Mutating a minibinder against the outer membrane chaperone Skp

The starting design is a 68-residue minibinder that lies along a helical surface of the chaperone Skp (OmpH) from Geobacteraceae. All structures and binding outcomes here come from computed models of the complex, not from experiments.

Target, possibly one domain of the protein: MKRFAAALLACAITAGTACAAPDTRIGTVDLQRAVTESKEGAAARADLLKRTEQANNELKALLSEADRMRQELEKESAQLSAEARAEKQRQYQKKLRDIQNRQREAQEELKQVEGDSLKKILAKFGVILEKIGNDNEYAVILDKSTGVYYAGKKTDVTPLLVKQADKEYQR

Starting design: MSSRFDDLEFLYQLLKRLSSGRPVKLDRRDFAEFAKAYAASSNSPFTFLAAVDFLLRFIERRERRRRR

Computed backbone of the complex, before any changes:
């Protein structure tokens, strides 16, 4: 009777402790915030801003050239033959079209650089998040930006992701 | 780094000059609201490029109405 009662209590205590479900750990991550707060994300943003400023400055110079061409045509119009005026007007219109083409090209190039940089950073974050999940026994890590209405503070792995990403990023 | 206000002022003054000396019905406030709408529709630093595209299209449309 004592051994049977003690065995049931010991088995129940041991079974309760050993059969307690592992904590089902759910992680959440804010990938936009992680990119923004990371050193690599900051460097990629700084590079994109520099490239954008260079493109903006090129277009400002081209637009200023078109402005000069227009002003000279207006000053000279009374002194030009009809043929000379028509040719200068054609050159001005070609200049505006060339500027429009350069604008379209610059926008496409900058969008591609932004997209490629983001893809590269997110691929690295995916690898780091897999390590975080394994090392901390997360069952799943969900991206907050994809329909998570609520996440408790203890689920948030964003600071850990940024810390690990910054360790791996060399400057 | 140039601010977006400096860039918008550049484009507004250029719009006035490239309109061939005619009064521009699009005033500074209307141009500023347009640039804000472009900025709000984009989460990127490309707002100046979009404003340039608008400017060039506006000038082209205005010149076609002059019957060239």
């Amino acid at each position: 009777m004592k051994r049977f009662a003690a065995a049931l209590l010991a088995c129940a205590i041991t079974a309760g402790t050993a059969c307690a479900a592992p904590d089902t750990r759910i992680g959440t991550v804010d990938l936009q915030r992680a990119v923004t707060e990371s050193k690599e994300g900051a460097a990629a943003r700084a590079d994109l801003l520099k490239r954008t400023e260079q493109a903006n400055n090129e277009l400002k110079a081209l637009l200023s050239e078109a402005d000069r061409m227009r002003q000279e045509l207006e000053k000279e119009s009374a002194q030009l033959s009809a043929e000379a005026r028509a040719e200068k007007q054609r050159q001005y219109q070609k200049k505006l079209r060339d500027i429009q083409n350069r604008q379209r090209e610059a926008q496409e190039e900058l969008k591609q650089v932004e997209g490629d940089s983001l893809k590269k950073i997110l691929a690295k974050f995916g690898v780091i998040l897999e390590k975080i999940g394994n090392d901390n026994e997360y069952a799943v890590i969900l991206d907050k930006s994809t329909g998570v209405y609520y996440a408790g503070k203890k689920t948030d792995v964003t600071p850990l992701l940024v810390k690990q990403a910054d360790k791996e990023y060399q400057r | 780094m140039s601010s977006r206000f400096d860039d918008l002022e550049f484009l507004y003054q250029l719009l006035k000059r490239l309109s061939s000396g005619r009064p521009v019905k699009l005033d500074r406030r209307d141009f500023a609201e347009f640039a804000k709408a472009y900025a709000a529709s984009s989460n990127s630093p490309f707002t100046f490029l979009a404003a340039v595209d608008f400017l060039l299209r506006f000038i082209e449309r205005r010149e076609r109405r002059r019957r060239r």

The binder's first helix sets F10, L14 and L18 against the stretch around target L63 and D67, while its D7 and R17 form salt bridges with target K60 and D67. Binder F46, in a loop, rests on target L48, L110 and K111, and the third helix presents F48, L49, V52 and L56. Each candidate mutates the binder and is compared with the parent, the best design so far.

The first candidate combines R4A, F48V and F58I. Only F48 has steady contacts, with target N56 and K60. The result is a much poorer predicted binder, with no reliable placement on the target. Valine offers less surface than an aromatic ring, but any of the three mutations could be responsible.

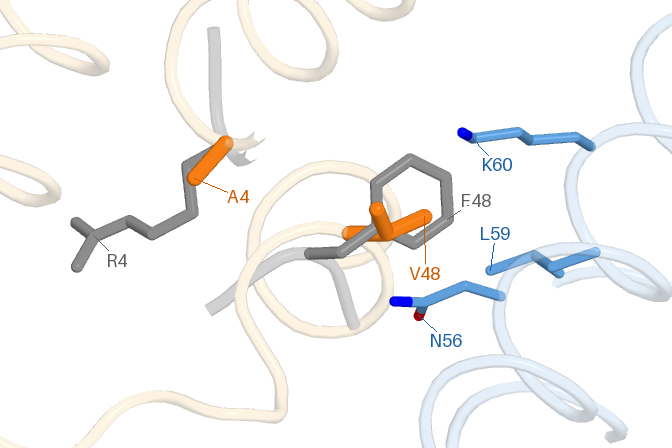
F48V and R4A near target N56, L59 and K60, with old side chains gray, new ones orange and target residues blue. The close-ups each come from a single predicted structure, whose polar contacts are dashed; the text counts only contacts that most of the models share.

Next come L11N, L14I and V52I. L11 grazes target L63, L14 lies against target L63 and D67, and V52 meets target L63 and Q103. This is a far poorer predicted binder, and its position is uncertain. All three surround one target leucine, whose nonpolar cover may tolerate asparagine or altered branching badly.

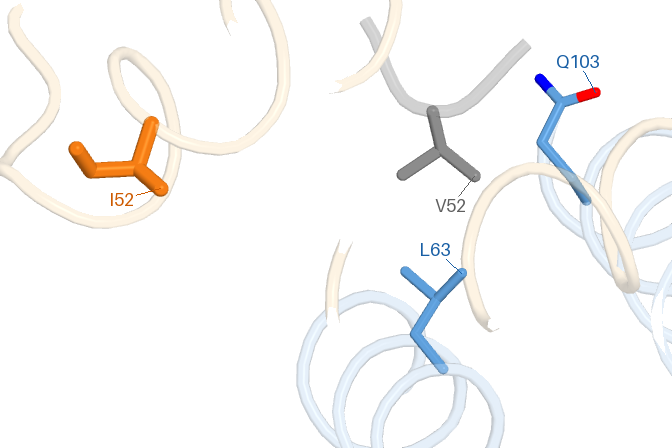
V52I, laid onto the parent's pose, with target L63 and Q103.

F46G, L49I and I59V alter the loop phenylalanine, a leucine touching target Q103, A106 and Q107, and an isoleucine brushing target L96. A much poorer predicted binder results, without a dependable pose. Glycine removes the ring and loosens the loop, plausibly costing the packing on target L48 and L110.

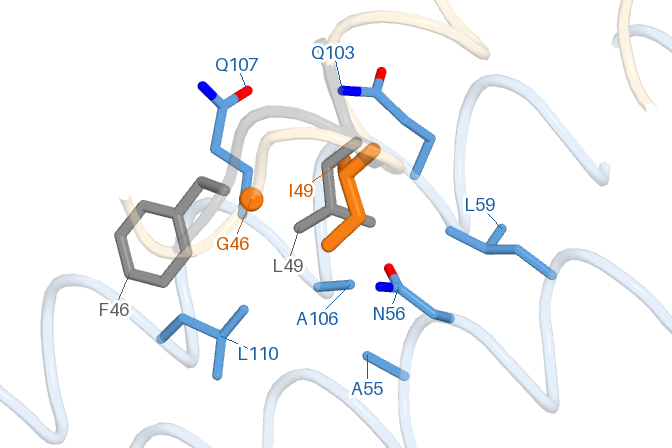
L49I and F46G with target Q103, A106, Q107 and L110.

R17K, F48N and E63M replace the arginine paired with target D67, the ring on target N56 and K60, and a glutamate skimming target Q89, Y92 and Q93. The candidate is a far poorer predicted binder and does not dock convincingly. Lysine keeps the charge but offers fewer hydrogen bonds, and asparagine gives up nonpolar surface; either might matter.

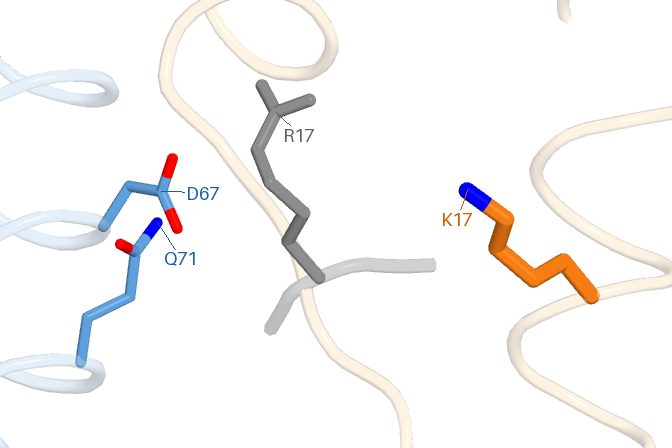
R17K, overlaid on the parent's pose, with target D67 and Q71.

R17Q revisits the partner of target D67, alongside R57K, whose arginine just reaches target Q100. The pair makes a poorer predicted binder with an unresolved pose. Glutamine cannot form the salt bridge, and the two results together hint that arginine suits position 17.

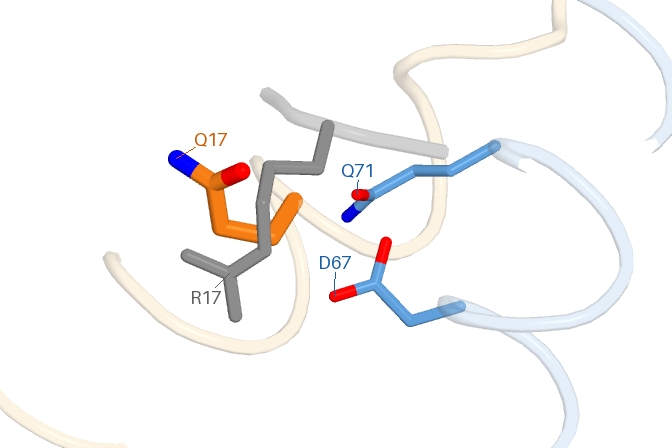
R17Q, placed on the parent's pose, with target D67 and Q71.

F46M, L49F and L56M swap nonpolar residues that sit on target L48 and L110, A106 and Q107, and I99 and Q100, respectively. They yield a much poorer predicted binder, with no trustworthy pose. Since all three stay hydrophobic, shape probably counts too.

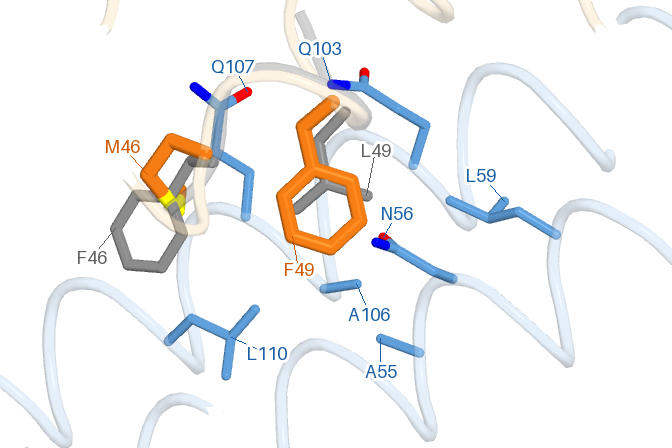
L49F and F46M with target L59, A106, Q107 and L110.

In M1E, L18N and L56F, the methionine lightly touches target E53, L18 meets target D67 and Y92, and L56 covers target I99 and Q100. This candidate is a poorer predicted binder, its placement unclear. Asparagine may be too small and polar beside the tyrosine, or phenylalanine too bulky beside the isoleucine.

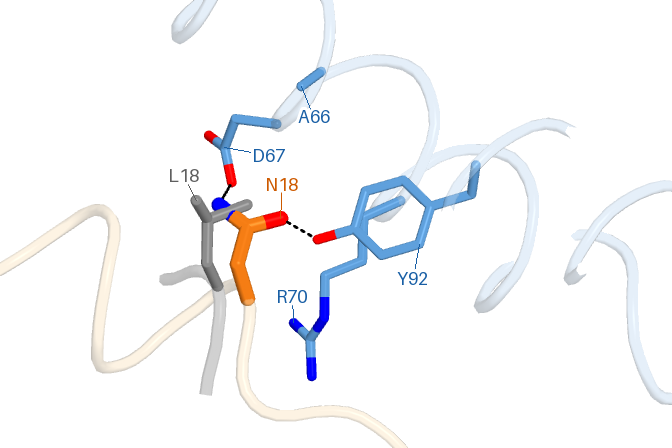
L18N with target A66, D67, R70 and Y92.

F10V, E63F and R68H follow. F10 rests on target K60 and L63, binder E63 grazes the patch around target Y92, and R68 has no steady partner. Out comes a far poorer predicted binder that finds no clear pose. Valine may fall short of the surface F10 covers, though the new ring at 63 could also interfere.

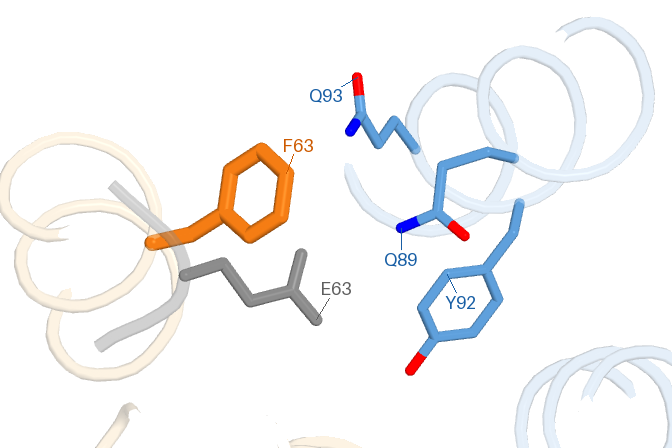
E63F with target Q89, Y92 and Q93.

S44G changes a loop serine with no steady contact, and L56Y the leucine on target I99 and Q100. The predicted binder is much poorer and cannot be placed reliably. Tyrosine may fit the leucine's space badly, or glycine may unsettle the loop leading to binder F46.

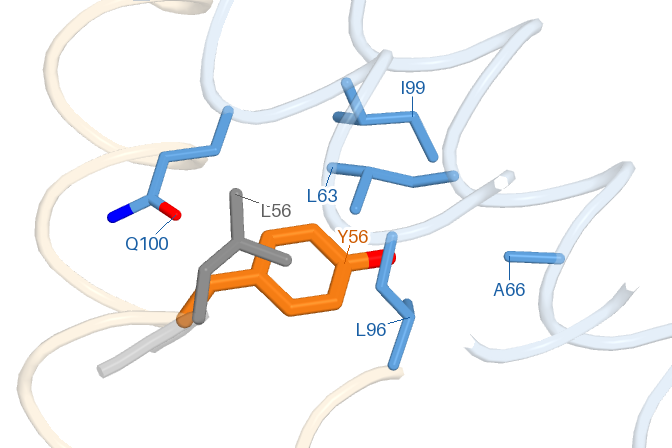
L56Y, laid onto the parent's pose, with target L96, I99 and Q100.

L14M and R57E replace the leucine on target L63 and D67 and the arginine at the edge of target Q100. This candidate is a better predicted binder and becomes the parent. M14 keeps both contacts. E57 hydrogen-bonds to target Q100 and forms a salt bridge with target R104, as binder D53 now also does. Reversing a positive charge near that arginine plausibly helps, although the flexible methionine may contribute.

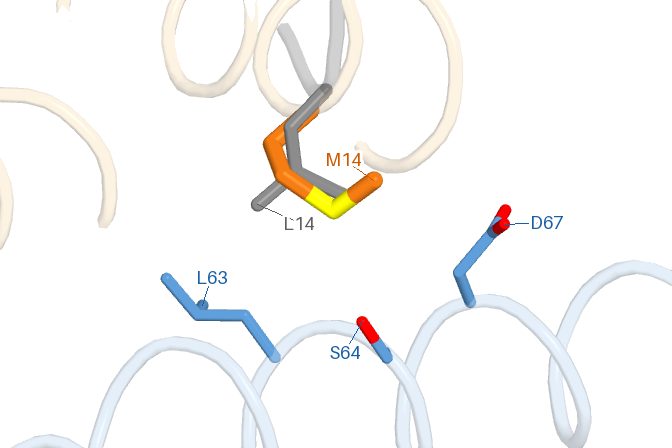
L14M with target L63, S64 and D67.

L49K and L55Q come next. L49 now lies against target L59 and Q107, with a backbone hydrogen bond to target Q103, while L55 brushes target L63. The outcome is a much poorer predicted binder with no credible pose. Placing charged or polar groups against target leucines probably costs water contacts without supplying new partners.

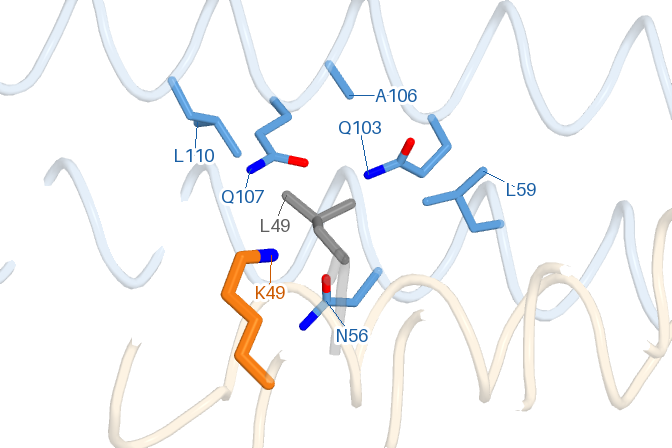
L49K, overlaid on the parent's pose, with target L59, Q103 and Q107.

F5E and R22L change two residues without steady target contacts. Together they give a better predicted binder, and both are carried forward. Neither new side chain engages the target, and binder F46 loses a contact with target E114, so the contacts do not explain the gain.

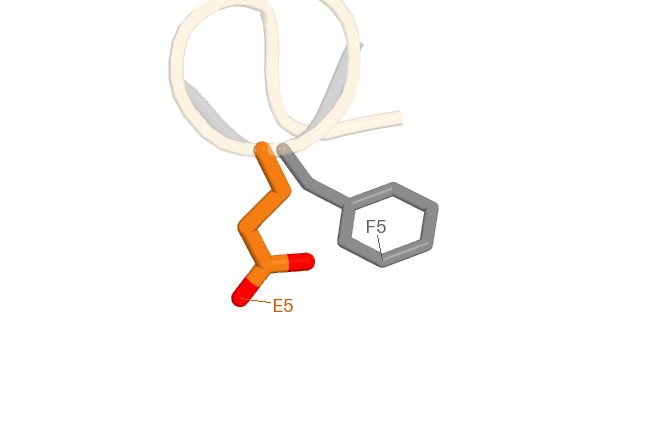
F5E, with no target residue close enough to draw.

The next candidate carries F48V, D53Q and R62A. F48 sits on target N56 and K60, D53 touches target Q103 and pairs with target R104, and R62 has no steady partner. It is a better predicted binder, and the new parent. V48 retains only target N56, Q53 only target Q103, and binder V52 gains target L59. Binder F10, L18 and E57 lose contacts with target L63, A66 and Q100, respectively. The smaller valine may let the helix settle differently, though no mutation is isolated. F48V's earlier poor showing therefore likely reflects its companions or its different parent.

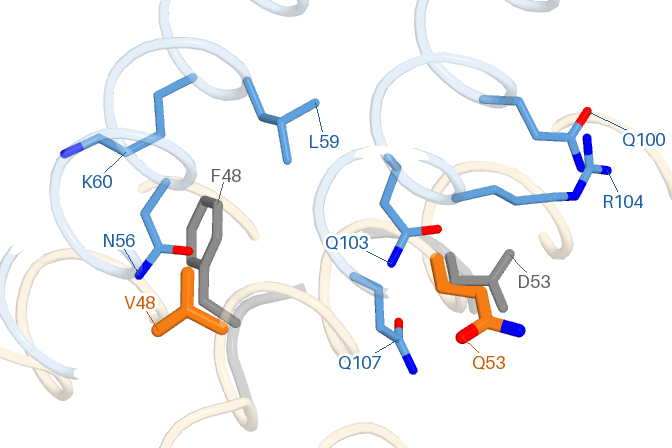
D53Q and F48V with target N56, L59, K60, Q103 and R104.

F10W, N43D and L55M alter the ring on target K60, a loop residue with no steady contact, and the leucine brushing target L63. The candidate is about as good a predicted binder as the parent, which stays. W10 reaches both target K60 and L63, D43 grazes target R45, and M55 still skims target L63. The larger ring seems tolerated, without evident benefit.

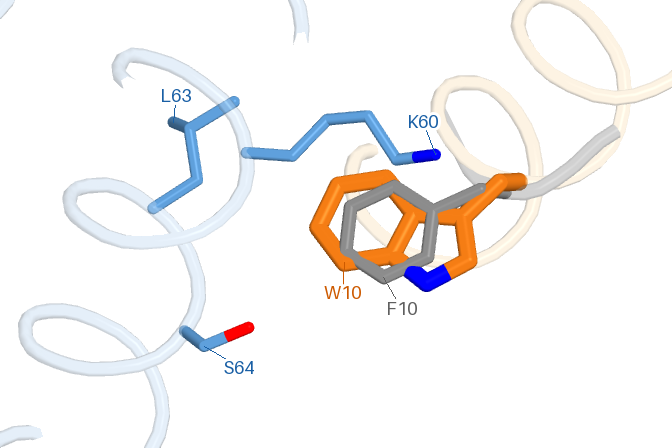
F10W with target K60, L63 and S64.

S3R and R4A change two residues near the binder's start, neither in steady contact. They produce a far poorer predicted binder. R3 forms a salt bridge with target E53 and A4 stays unengaged, but binder F46 loses target L48, perhaps through a shift in pose. R4A has now appeared in two much poorer candidates, so that arginine might have an indirect role.

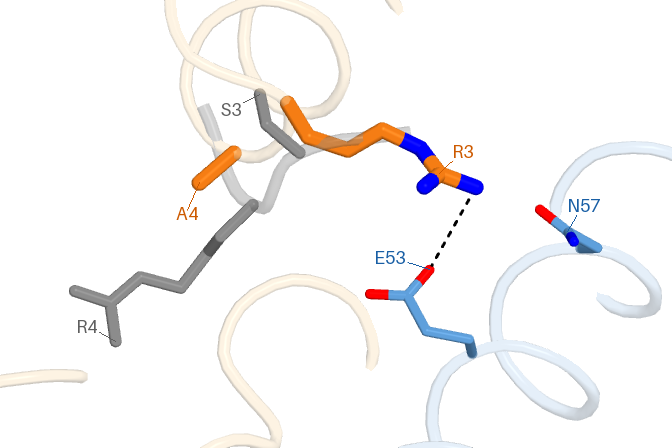
S3R and R4A with target E53 and N57.

F46N and E60W replace the ring on target L48, L110 and K111 and a glutamate barely reaching target Q100. This is a much poorer predicted binder. N46 instead touches target T52 and hydrogen-bonds to target N56, W60 lies on target R97, and binder V52 loses target L63. The new contacts apparently cannot replace the lost nonpolar packing.

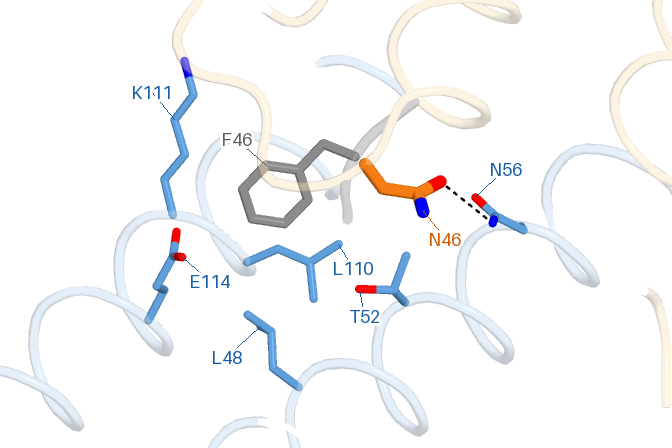
F46N with target L48, T52, N56, L110 and K111.

S3R and F10W return, joined by T47L. Of the old residues, only F10 has a steady partner, target K60. A poorer predicted binder emerges. W10 again spans target K60 and L63, L47 has no steady contact, and R3 now sits near the like-charged target K60. Because F10W was tolerated before, suspicion falls on the other two, with charge repulsion one possibility.

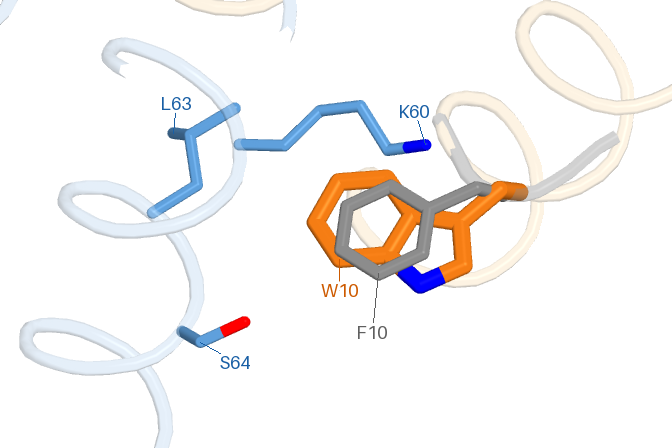
F10W beside target K60, L63 and S64.

S20A and L56K change a serine at the fringe of target R70 and the leucine on target I99 and Q100. The candidate is a far poorer predicted binder, with no settled pose. Lysine likely suits the nonpolar patch badly. Methionine and both aromatics also fared poorly here, suggesting a need for leucine's shape, though none was tried alone.

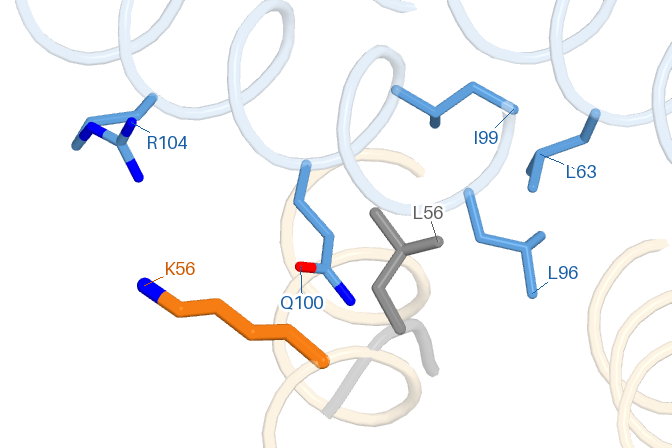
L56K, placed on the parent's pose, with target L96, I99, Q100 and R104.

The best design is thus the last parent, carrying F5E, L14M, R22L, F48V, D53Q, R57E and R62A. It is a much better predicted binder than the start, with a confidently modelled interface.

Final design: MSSREDDLEFLYQMLKRLSSGLPVKLDRRDFAEFAKAYAASSNSPFTVLAAVQFLLEFIERAERRRRR

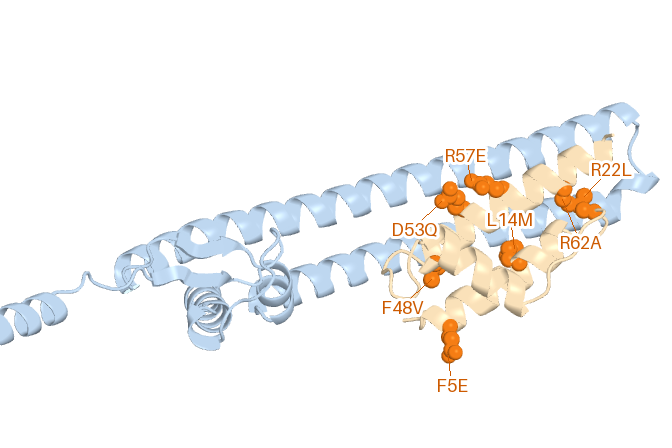
The final complex, with the target pale blue, the binder pale orange and side chains that differ from the start as orange spheres.

The predictions favor a well-fitted nonpolar strip along this target's helices. On the binder, that means F46 on target L48 and L110, L49 on target L59 and A106, V52 on target L59 and L63, and L56 on target I99, with a small valine sufficient at 48. The first helix adds an aromatic at 10, methionine or leucine at 14 against target L63, and L18 against target Y92. Binder D7 and R17 supply opposite charges for target K60 and D67, and glutamate appears preferable to arginine at 57, near target R104.

The predictions disfavor replacing binder F46, L49, L56 or R17, even with similar side chains, and trading nonpolar packing for a new hydrogen bond or salt bridge. Positive charge near target K60 also looks best avoided. Because every candidate changes several residues, each single-position preference remains an inference.